Nanobody swaps against a death-on-curing family toxin

The target was a type II toxin-antitoxin system death-on-curing family toxin from Thermoactinomycetaceae, possibly a single domain of it.

Target sequence: MGRDIRYLTVSEIVEIHMMIMRDYGEGEQAGVMFPDRLESASERPKAVFFEKELYPTIWDKAACLLQSIIQEHIFHNGNKRTGLACMEIFLMLNGYQFRMRNGDTEEFIVNIAMSSEYKGKEGVSNMSQVIQSFTIPISLNR

Starting nanobody, numbered sequentially along the chain: DVQLVESGGGLVQPGGSLRLSCAASESIFRSRLMAWYRQGPGEQRELVAVIHNIGFAAYADSVKGRFTISRDNAKNMVYLLMSNLRPEDTAVYYCNRDEDSPWGQGTQVTVSS

Predicted starting complex, target first:
């Protein structure tokens, strides 16, 4: 795998959201509620300050994307499910599989939405550590 | 207790097409990712394509534009449609979810003029 990071585009995030709402939406309204927040969420993992990345590891990037989608209420509905899928697909495109037991995953995602420990910059760091500890490479030799 | 069964391989001329199938047990298929791998003669097993359970897919550069992975979650099936096959695509093809799961026997694809 090359050293370049494959980021999700706005179009891909919306596509993932629509796939989620089609399969899990249960008649709830789909679609973007806050387009400016969606654009910001797509760009945040790439953020650079004084030529240094604010989110340098793949885990930091996954965490900030997940945090943005869940906490910024980008979509009318399905923000938690969309955030999780986007994080999983971001990792997948970069050679990693995120895997918790399903009950643990739900608890993690709910806590991101509700717990102060996952807010702000320190929240990204806390989420990054969790994501890293439950992620394995999708290598051909395994 | 067979957990993975690959099928659909065969002998085909360059430029040909094949559709591979993978039947997986429910426990294997509950994985959020499923993938196709291949192992050519004297080579290490390599990832060819991967698909998320919502249908979003990614491909190795060597097969992008020629291969299509898909899944049927209701039937616990994963497919690989291979088009415009080349001699270098000759390999045993495997599906799997991760490194902890036993590998199936695979299905042989041979591309030869």
């Amino acid at each position: 795998m090359g050293r370049d990071i494959r980021y999700l585009t706005v179009s891909e995030i919306v596509e993932i959201h629509m796939m989620i709402m089609r399969d899990y939406g249960e008649g709830e309204q789909a679609g973007v509620m806050f387009p400016d927040r969606l654009e910001s969420a797509s760009e945040r993992p790439k953020a650079v300050f004084f030529e240094k990345e604010l989110y340098p590891t793949i885990w930091d990037k996954a965490a900030c994307l997940l945090q943005s989608i869940i906490q910024e209420h980008i979509f009318h509905n399905g923000n938690k499910r969309t955030g999780l899928a986007c994080m999983e697909i971001f990792l997948m495109l970069n050679g990693y599989q995120f895997r918790m037991r399903n009950g643990d995953t739900e608890e993690f995602i709910v806590n991101i939405a509700m717990s102060s420990e996952y807010k702000g910059k320190e929240g990204v760091s806390n989420m990054s550590q969790v994501i890293q500890s439950f992620t394995i490479p999708i290598s051909l030799n395994r | 207790d067979v957990q993975l069964v690959e099928s659909g391989g065969g002998l085909v001329q360059p430029g040909g097409s094949l559709r591979l199938s993978c039947a997986a047990s429910e426990s294997i298929f509950r994985s959020r990712l499923m993938a196709w791998y291949r192992q050519g003669p004297g080579e290490q097993r390599e990832l060819v394509a991967v698909i998320h359970n919502i249908g979003f897919a990614a491909y190795a550069d060597s097969v992008k534009g020629r291969f299509t992975i898909s899944r049927d979650n209701a039937k616990n099936m994963v497919y690989l449609l291979m088009s415009n096959l080349r001699p270098e695509d000759t390999a045993v093809y495997y599906c799997n979810r991760d490194e902890d799961s036993p590998w199936g026997q695979g299905t042989q694809v041979t591309v030869s003029s």

All structures and changes in binding described here were predicted by calculation, and none was measured.

1. Ala57→Phe, in the binder's CDR2, scored far below the starting design, the initial reference. Alanine only grazed target Met92, and the much larger ring did no more. The neighboring binder Phe56 lost target Leu93 and picked up Glu15, which suggested that bulk at 57 had disturbed its seating against the target's helices.

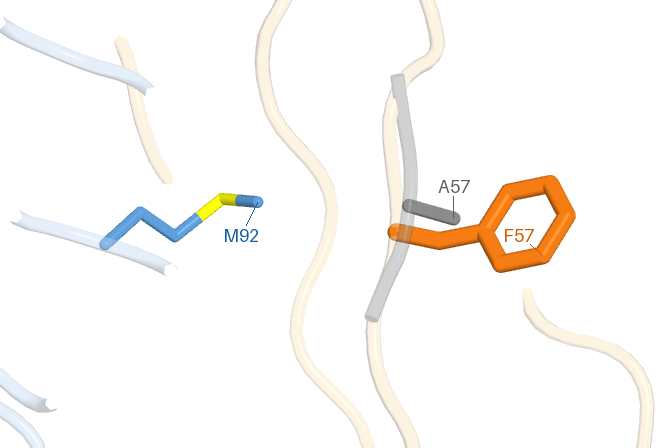
Ala57→Phe beside target Met92, with the old side chain gray, the new one orange and target residues blue. In every panel, a dashed line is a polar contact in that particular model; the description keeps to bonds found in a majority of the models.

2. Ser31→Arg, Ile54→Leu and Glu99→Ile together made a much poorer predicted binder, which also sat differently on the target. In CDR1, Arg31 gave up the serine's hydrogen bond to target Gln97. In CDR2, Leu54 kept target Met19 and Ile20 but lost Ile16 and Ile89. In CDR3, Ile99 traded a salt bridge with target Arg142 for contact with target Arg99 and Ile136. No single swap could be blamed.

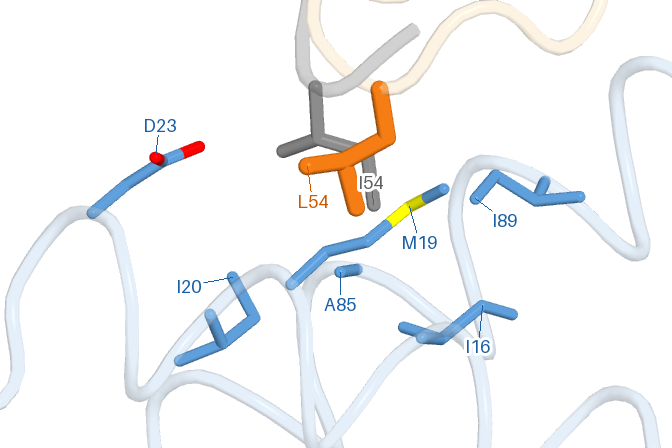
Ile54→Leu with target Ile16, Met19, Ile20 and Ile89.

3. The calculation strongly disfavored the combination of Ile54→Glu, Ala57→Tyr and Glu99→Ile. The candidate could not be placed reliably on the target, so its contacts were unreadable. A carboxylate would be a poor match for the hydrophobic helical patch that binder Ile54 had occupied, but the other swaps may also have contributed.

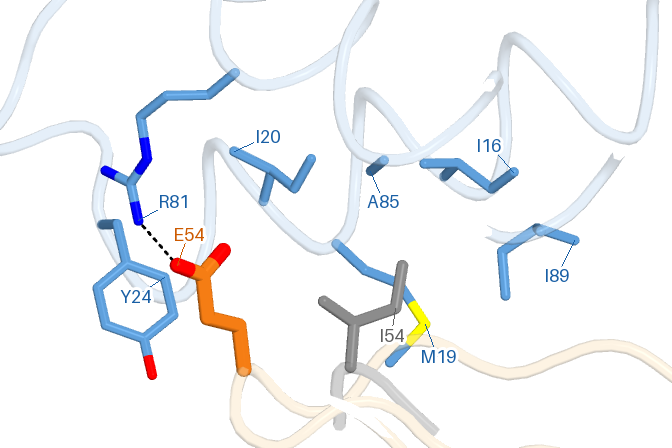
Ile54→Glu with target Ile16, Met19, Ile20, Tyr24 and Ile89.

4. With Asn53→Ser in CDR2, predicted binding was essentially unchanged, and the reference stayed. Asparagine had only brushed target Tyr24, and serine made no lasting contact. The hydrogen bond from binder Ser31 to target Gln97 also disappeared, so neither interaction seemed to matter much.

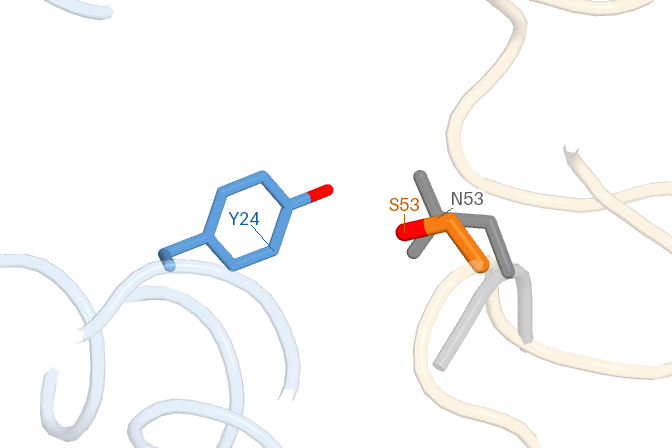
Asn53→Ser near target Tyr24.

5. Ala57→Arg was predicted to impair binding. The long, charged side chain lost even the alanine's marginal contact with target Met92 and found no partner. So small a loss hardly explained the result, though together with the phenylalanine it pointed to a preference for a small residue here.

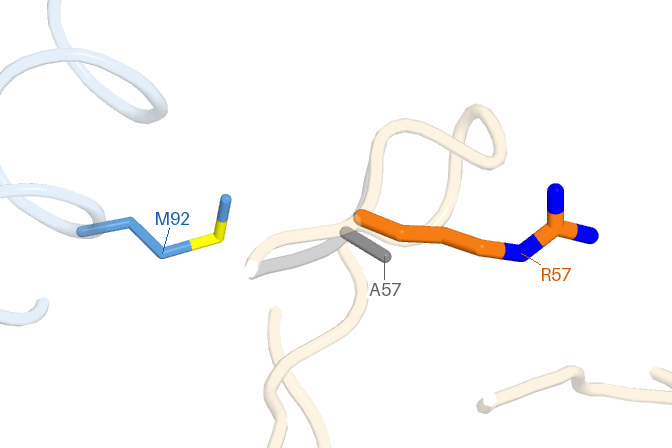
Ala57→Arg beside target Met92.

6. A candidate carrying Leu33→Thr, Ala57→Tyr and Asp98→Asn scored well below the reference. In CDR1, Leu33 had rested against target Met92 and Gln97, whereas threonine offered just a hydrogen bond to Gln97. Tyr57 only skimmed Met92. In CDR3, Asn98 replaced a salt bridge to target Arg99 with hydrogen bonds to the target's Met100 backbone and Asn102, which binder Arg32 also reached as the nanobody moved. Binder Phe56 lost target Glu12 and Leu93. The new polar contacts apparently did not repay the lost packing and charge pairing.

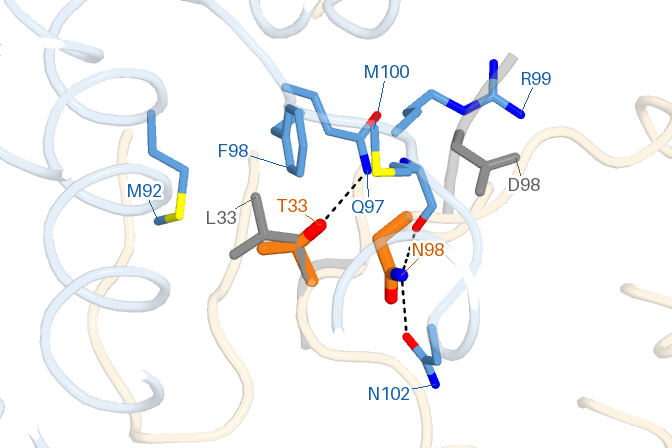
Asp98→Asn and Leu33→Thr with target Met92, Gln97, Arg99, Met100 and Asn102, the old binder laid onto the new pose.

7. Ile54→Asn alone gave a far poorer predicted binder, with no trustworthy placement on the target. Isoleucine had nestled among target Ile16, Met19, Ile20 and Ile89. An amide of similar size would have had little to hydrogen-bond with among those side chains, and the likeliest reading was that Ile54 served as a hydrophobic anchor.

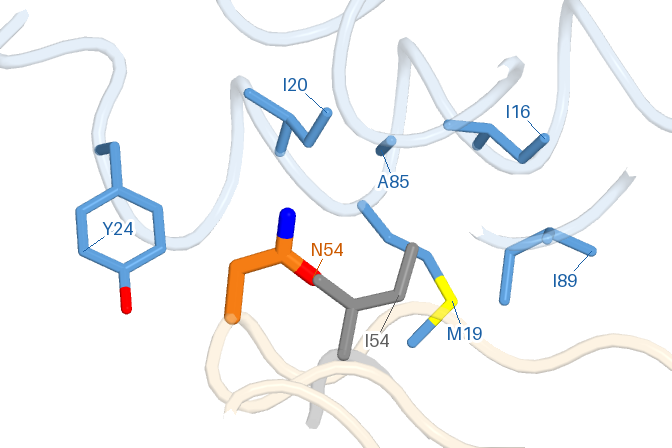
Ile54→Asn with target Ile16, Met19, Ile20 and Ile89.

8. Ser31→Thr scored about level with the reference and was not kept. Despite retaining a hydroxyl, threonine lost the hydrogen bond to target Gln97 and lay only at the fringe of target Arg99. Once again that bond looked dispensable.

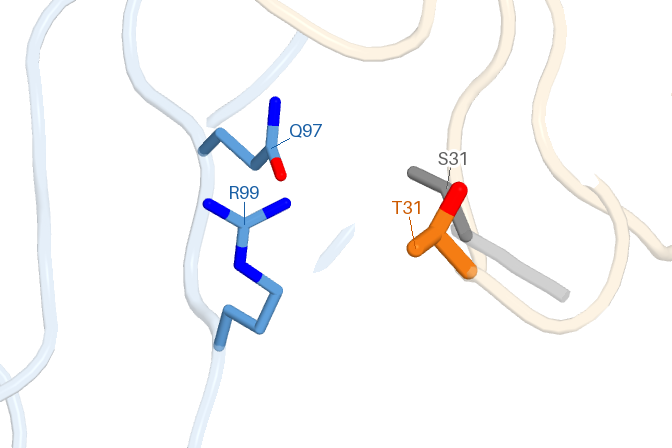
Ser31→Thr near target Gln97 and Arg99.

9. Leu33→His, Arg97→Ser and Glu99→Trp were jointly predicted to impair binding severely. The modelled complex was too uncertain to supply new contacts. Removing binder Arg97 took a positive charge away from target Arg99, which might have helped in isolation. However, the candidate also put a polar ring where leucine had met target Met92 and removed the acid that had paired with target Arg142. These effects could not be separated.

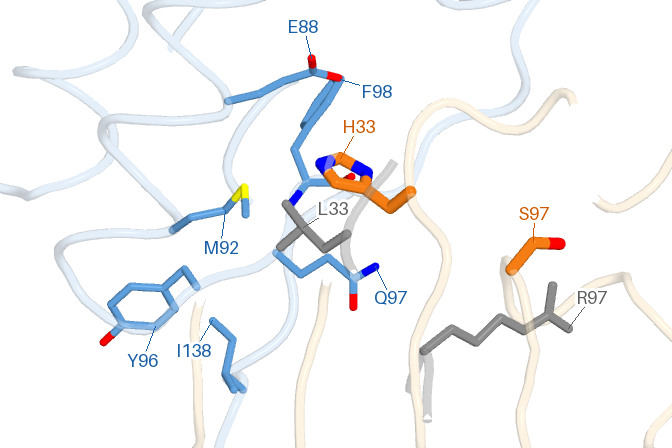
Leu33→His and Arg97→Ser with target Glu88, Met92, Gln97 and Ile138.

10. Asp100→Asn, in CDR3, was favored by the calculation and became the new reference. Neither residue made a persistent contact with the target, so the contacts did not explain the gain. Losing a negative charge next to binder Asp98 and Glu99 may have suited the loop, but that was conjecture.

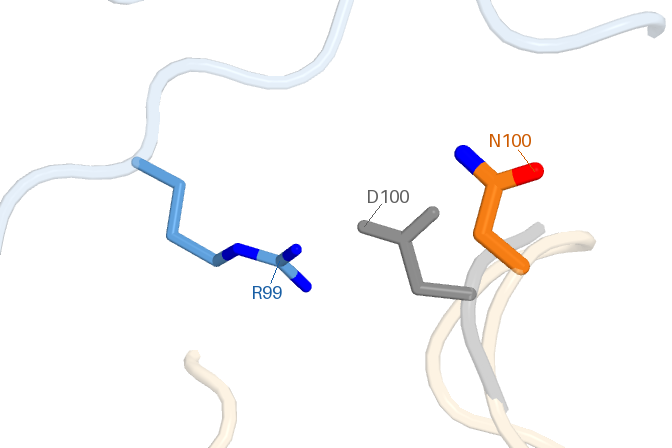
Asp100→Asn near target Arg99.

11. Phe29→Met, in CDR1, scored above the reference and was carried forward along with Asn100. Both the ring and the more flexible methionine stayed clear of the target. Any benefit was presumably indirect, perhaps through the shape of the loop that presented binder Arg32 to target Glu88.

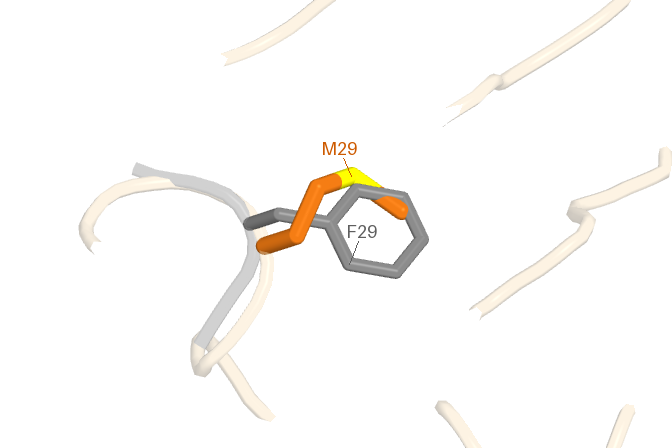
Phe29→Met, with no target residue close enough to be drawn.

12. Combining Leu33→Phe, Asn53→His and Ala58→Gly gave a poorer predicted binder. Phe33 kept target Met92 and Gln97 and added Glu88, while His53 settled against target Tyr24. In CDR2, Gly58 remained at the edge of target Met92 and Leu93, as alanine had. Binder Phe56 gained target Glu15 and Met19, but Ile54 lost target Ile89. The added contacts may have come at the expense of that anchor's fit, although the responsible swap was unclear.

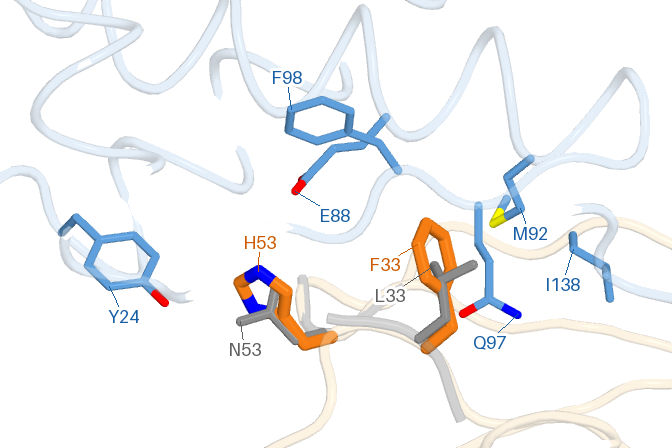
Leu33→Phe and Asn53→His with target Tyr24, Glu88, Met92 and Gln97.

13. The calculation disfavored Asp98→Ile. Isoleucine lay against target Gln97 and Ile138 but could not replace the aspartate's salt bridge to target Arg99. Binder Glu99 took over that pairing and lost a hydrogen bond it had made to target Ser139 in the reference. An acid at 98 seemed preferable because it satisfied the arginine and left its neighbor free.

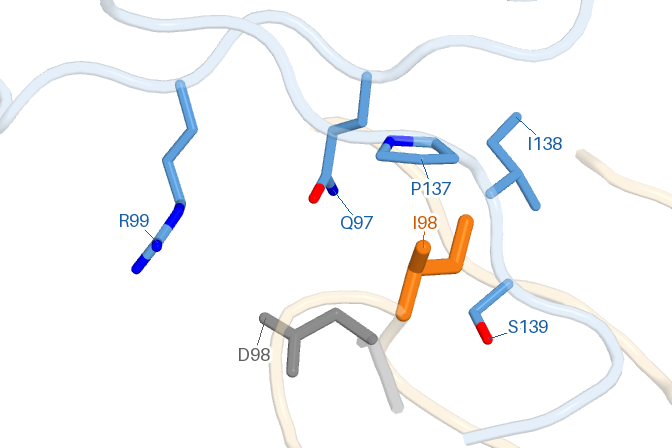
Asp98→Ile with target Gln97, Arg99, Ile138 and Ser139.

14. Phe56→Arg fell far below the reference in predicted binding. The ring had covered target Ile16, Ile89, Leu93 and Glu12. Arginine retained only Ile89 and brought its positive charge close to target Arg6. The nanobody repositioned, gaining contacts with target Asn102 and Met92, but binder Leu47 lost target Leu140 and binder Glu99 lost Ser139. Lost hydrophobic cover and charge repulsion were both plausible causes.

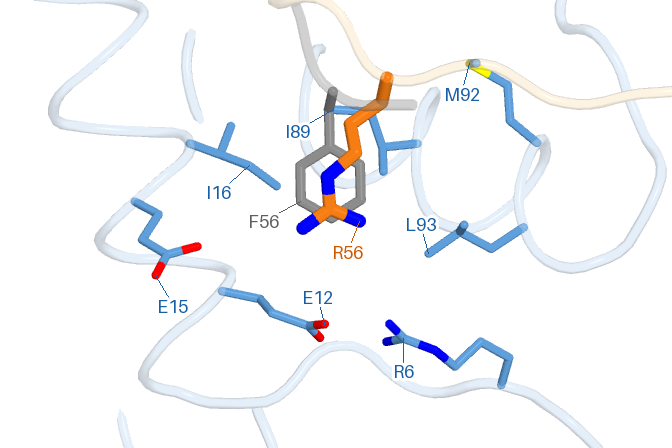
Phe56→Arg with target Arg6, Glu12, Ile16, Ile89 and Leu93.

15. For Phe56→Ile the calculation showed no real difference, and phenylalanine was retained. Isoleucine kept target Ile16 and Ile89 and reached Met19, while giving up Glu12 and Leu93. The bond from binder Glu99 to target Ser139 was lost here too, so that loss alone was unlikely to explain the two preceding results. Set beside the arginine, this suggested that position 56 needed hydrophobicity more than an aromatic ring.

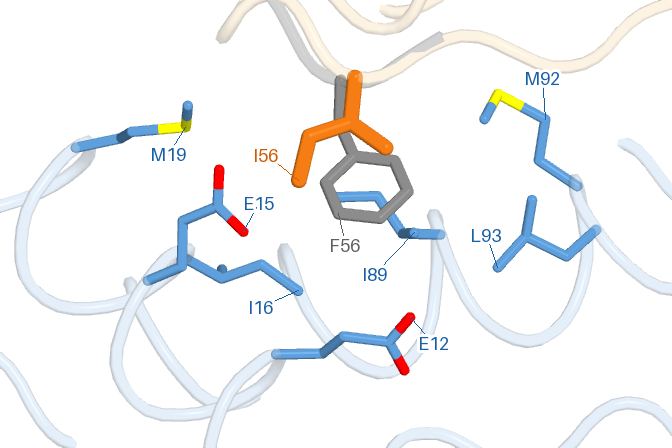
Phe56→Ile with target Glu12, Ile16, Met19, Ile89 and Leu93.

16. Asn53→Ser, Ala58→Asp and Asn100→Phe together were predicted to improve binding, and all were kept. Ser53 withdrew from target Tyr24, and Asp58 made fuller contact with target Leu93 than alanine had. Where Asn100 had just grazed target Ile136 in the reference, Phe100 lay against both Ile136 and Leu140, a natural setting for a hydrophobic ring. Binder Leu33 gained target Ile138, and framework Tyr37 and CDR3 Glu99 hydrogen-bonded to the backbones of target Ile138 and Leu140 respectively, though framework Leu47 lost Leu140. Ser53 had been neutral on its own earlier, which hinted at the other swaps without isolating either.

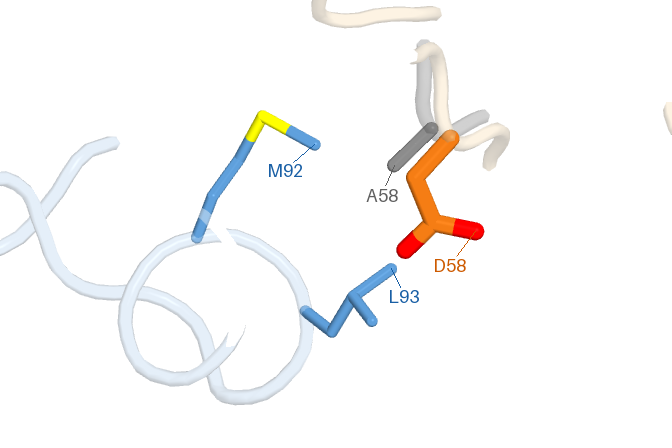
Ala58→Asp beside target Met92 and Leu93.

That last candidate was the best overall. It differed from the starting design by Phe29→Met, Asn53→Ser, Ala58→Asp and Asp100→Phe, and it was a far better predicted binder, with a confidently modelled interface.

Final sequence: DVQLVESGGGLVQPGGSLRLSCAASESIMRSRLMAWYRQGPGEQRELVAVIHSIGFADYADSVKGRFTISRDNAKNMVYLLMSNLRPEDTAVYYCNRDEFSPWGQGTQVTVSS

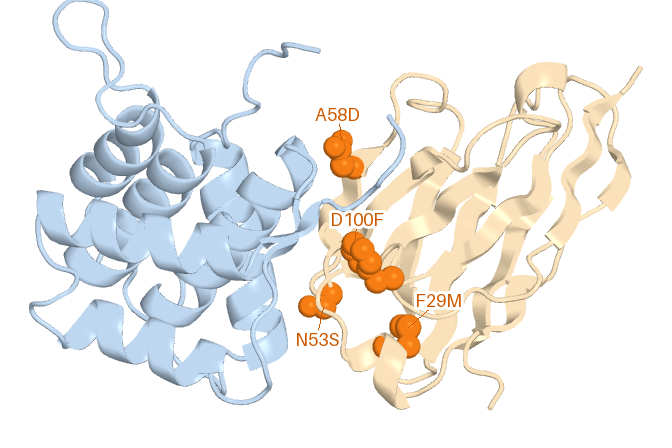
The whole final complex, with the target pale blue, the binder pale orange and the side chains that differ from the start as orange spheres.

Above all, the predictions favored hydrophobic CDR2 side chains on the target's helices. Binder position 54 did best as isoleucine, among target Ile16, Met19, Ile20 and Ile89, and position 56 accepted phenylalanine or isoleucine. Binder Leu33 and Val50 covered target Met92, while Arg32 and His52 paired with target Glu88. Of these four, only Leu33 was varied, and never alone, so their roles rested mainly on the modelled structures.

In CDR3, the calculation favored aspartate at 98, opposite target Arg99, and asparagine over aspartate at 100. The best design had phenylalanine there, joining binder Leu33, Tyr37, Leu47 and Glu99 in holding the target's C-terminal stretch from Ile136 to Leu140. Its Asp58 against target Leu93 was never tested separately, and its Met29 was favored without touching the target. Small polar residues sufficed at binder positions 31 and 53.

The predictions argued against polar residues at 54, arginine at 56, large side chains at 57 and removal of the acid at 98. Extra contacts elsewhere did not rescue candidates in which Ile54 or Phe56 had also lost part of its hold on the helices.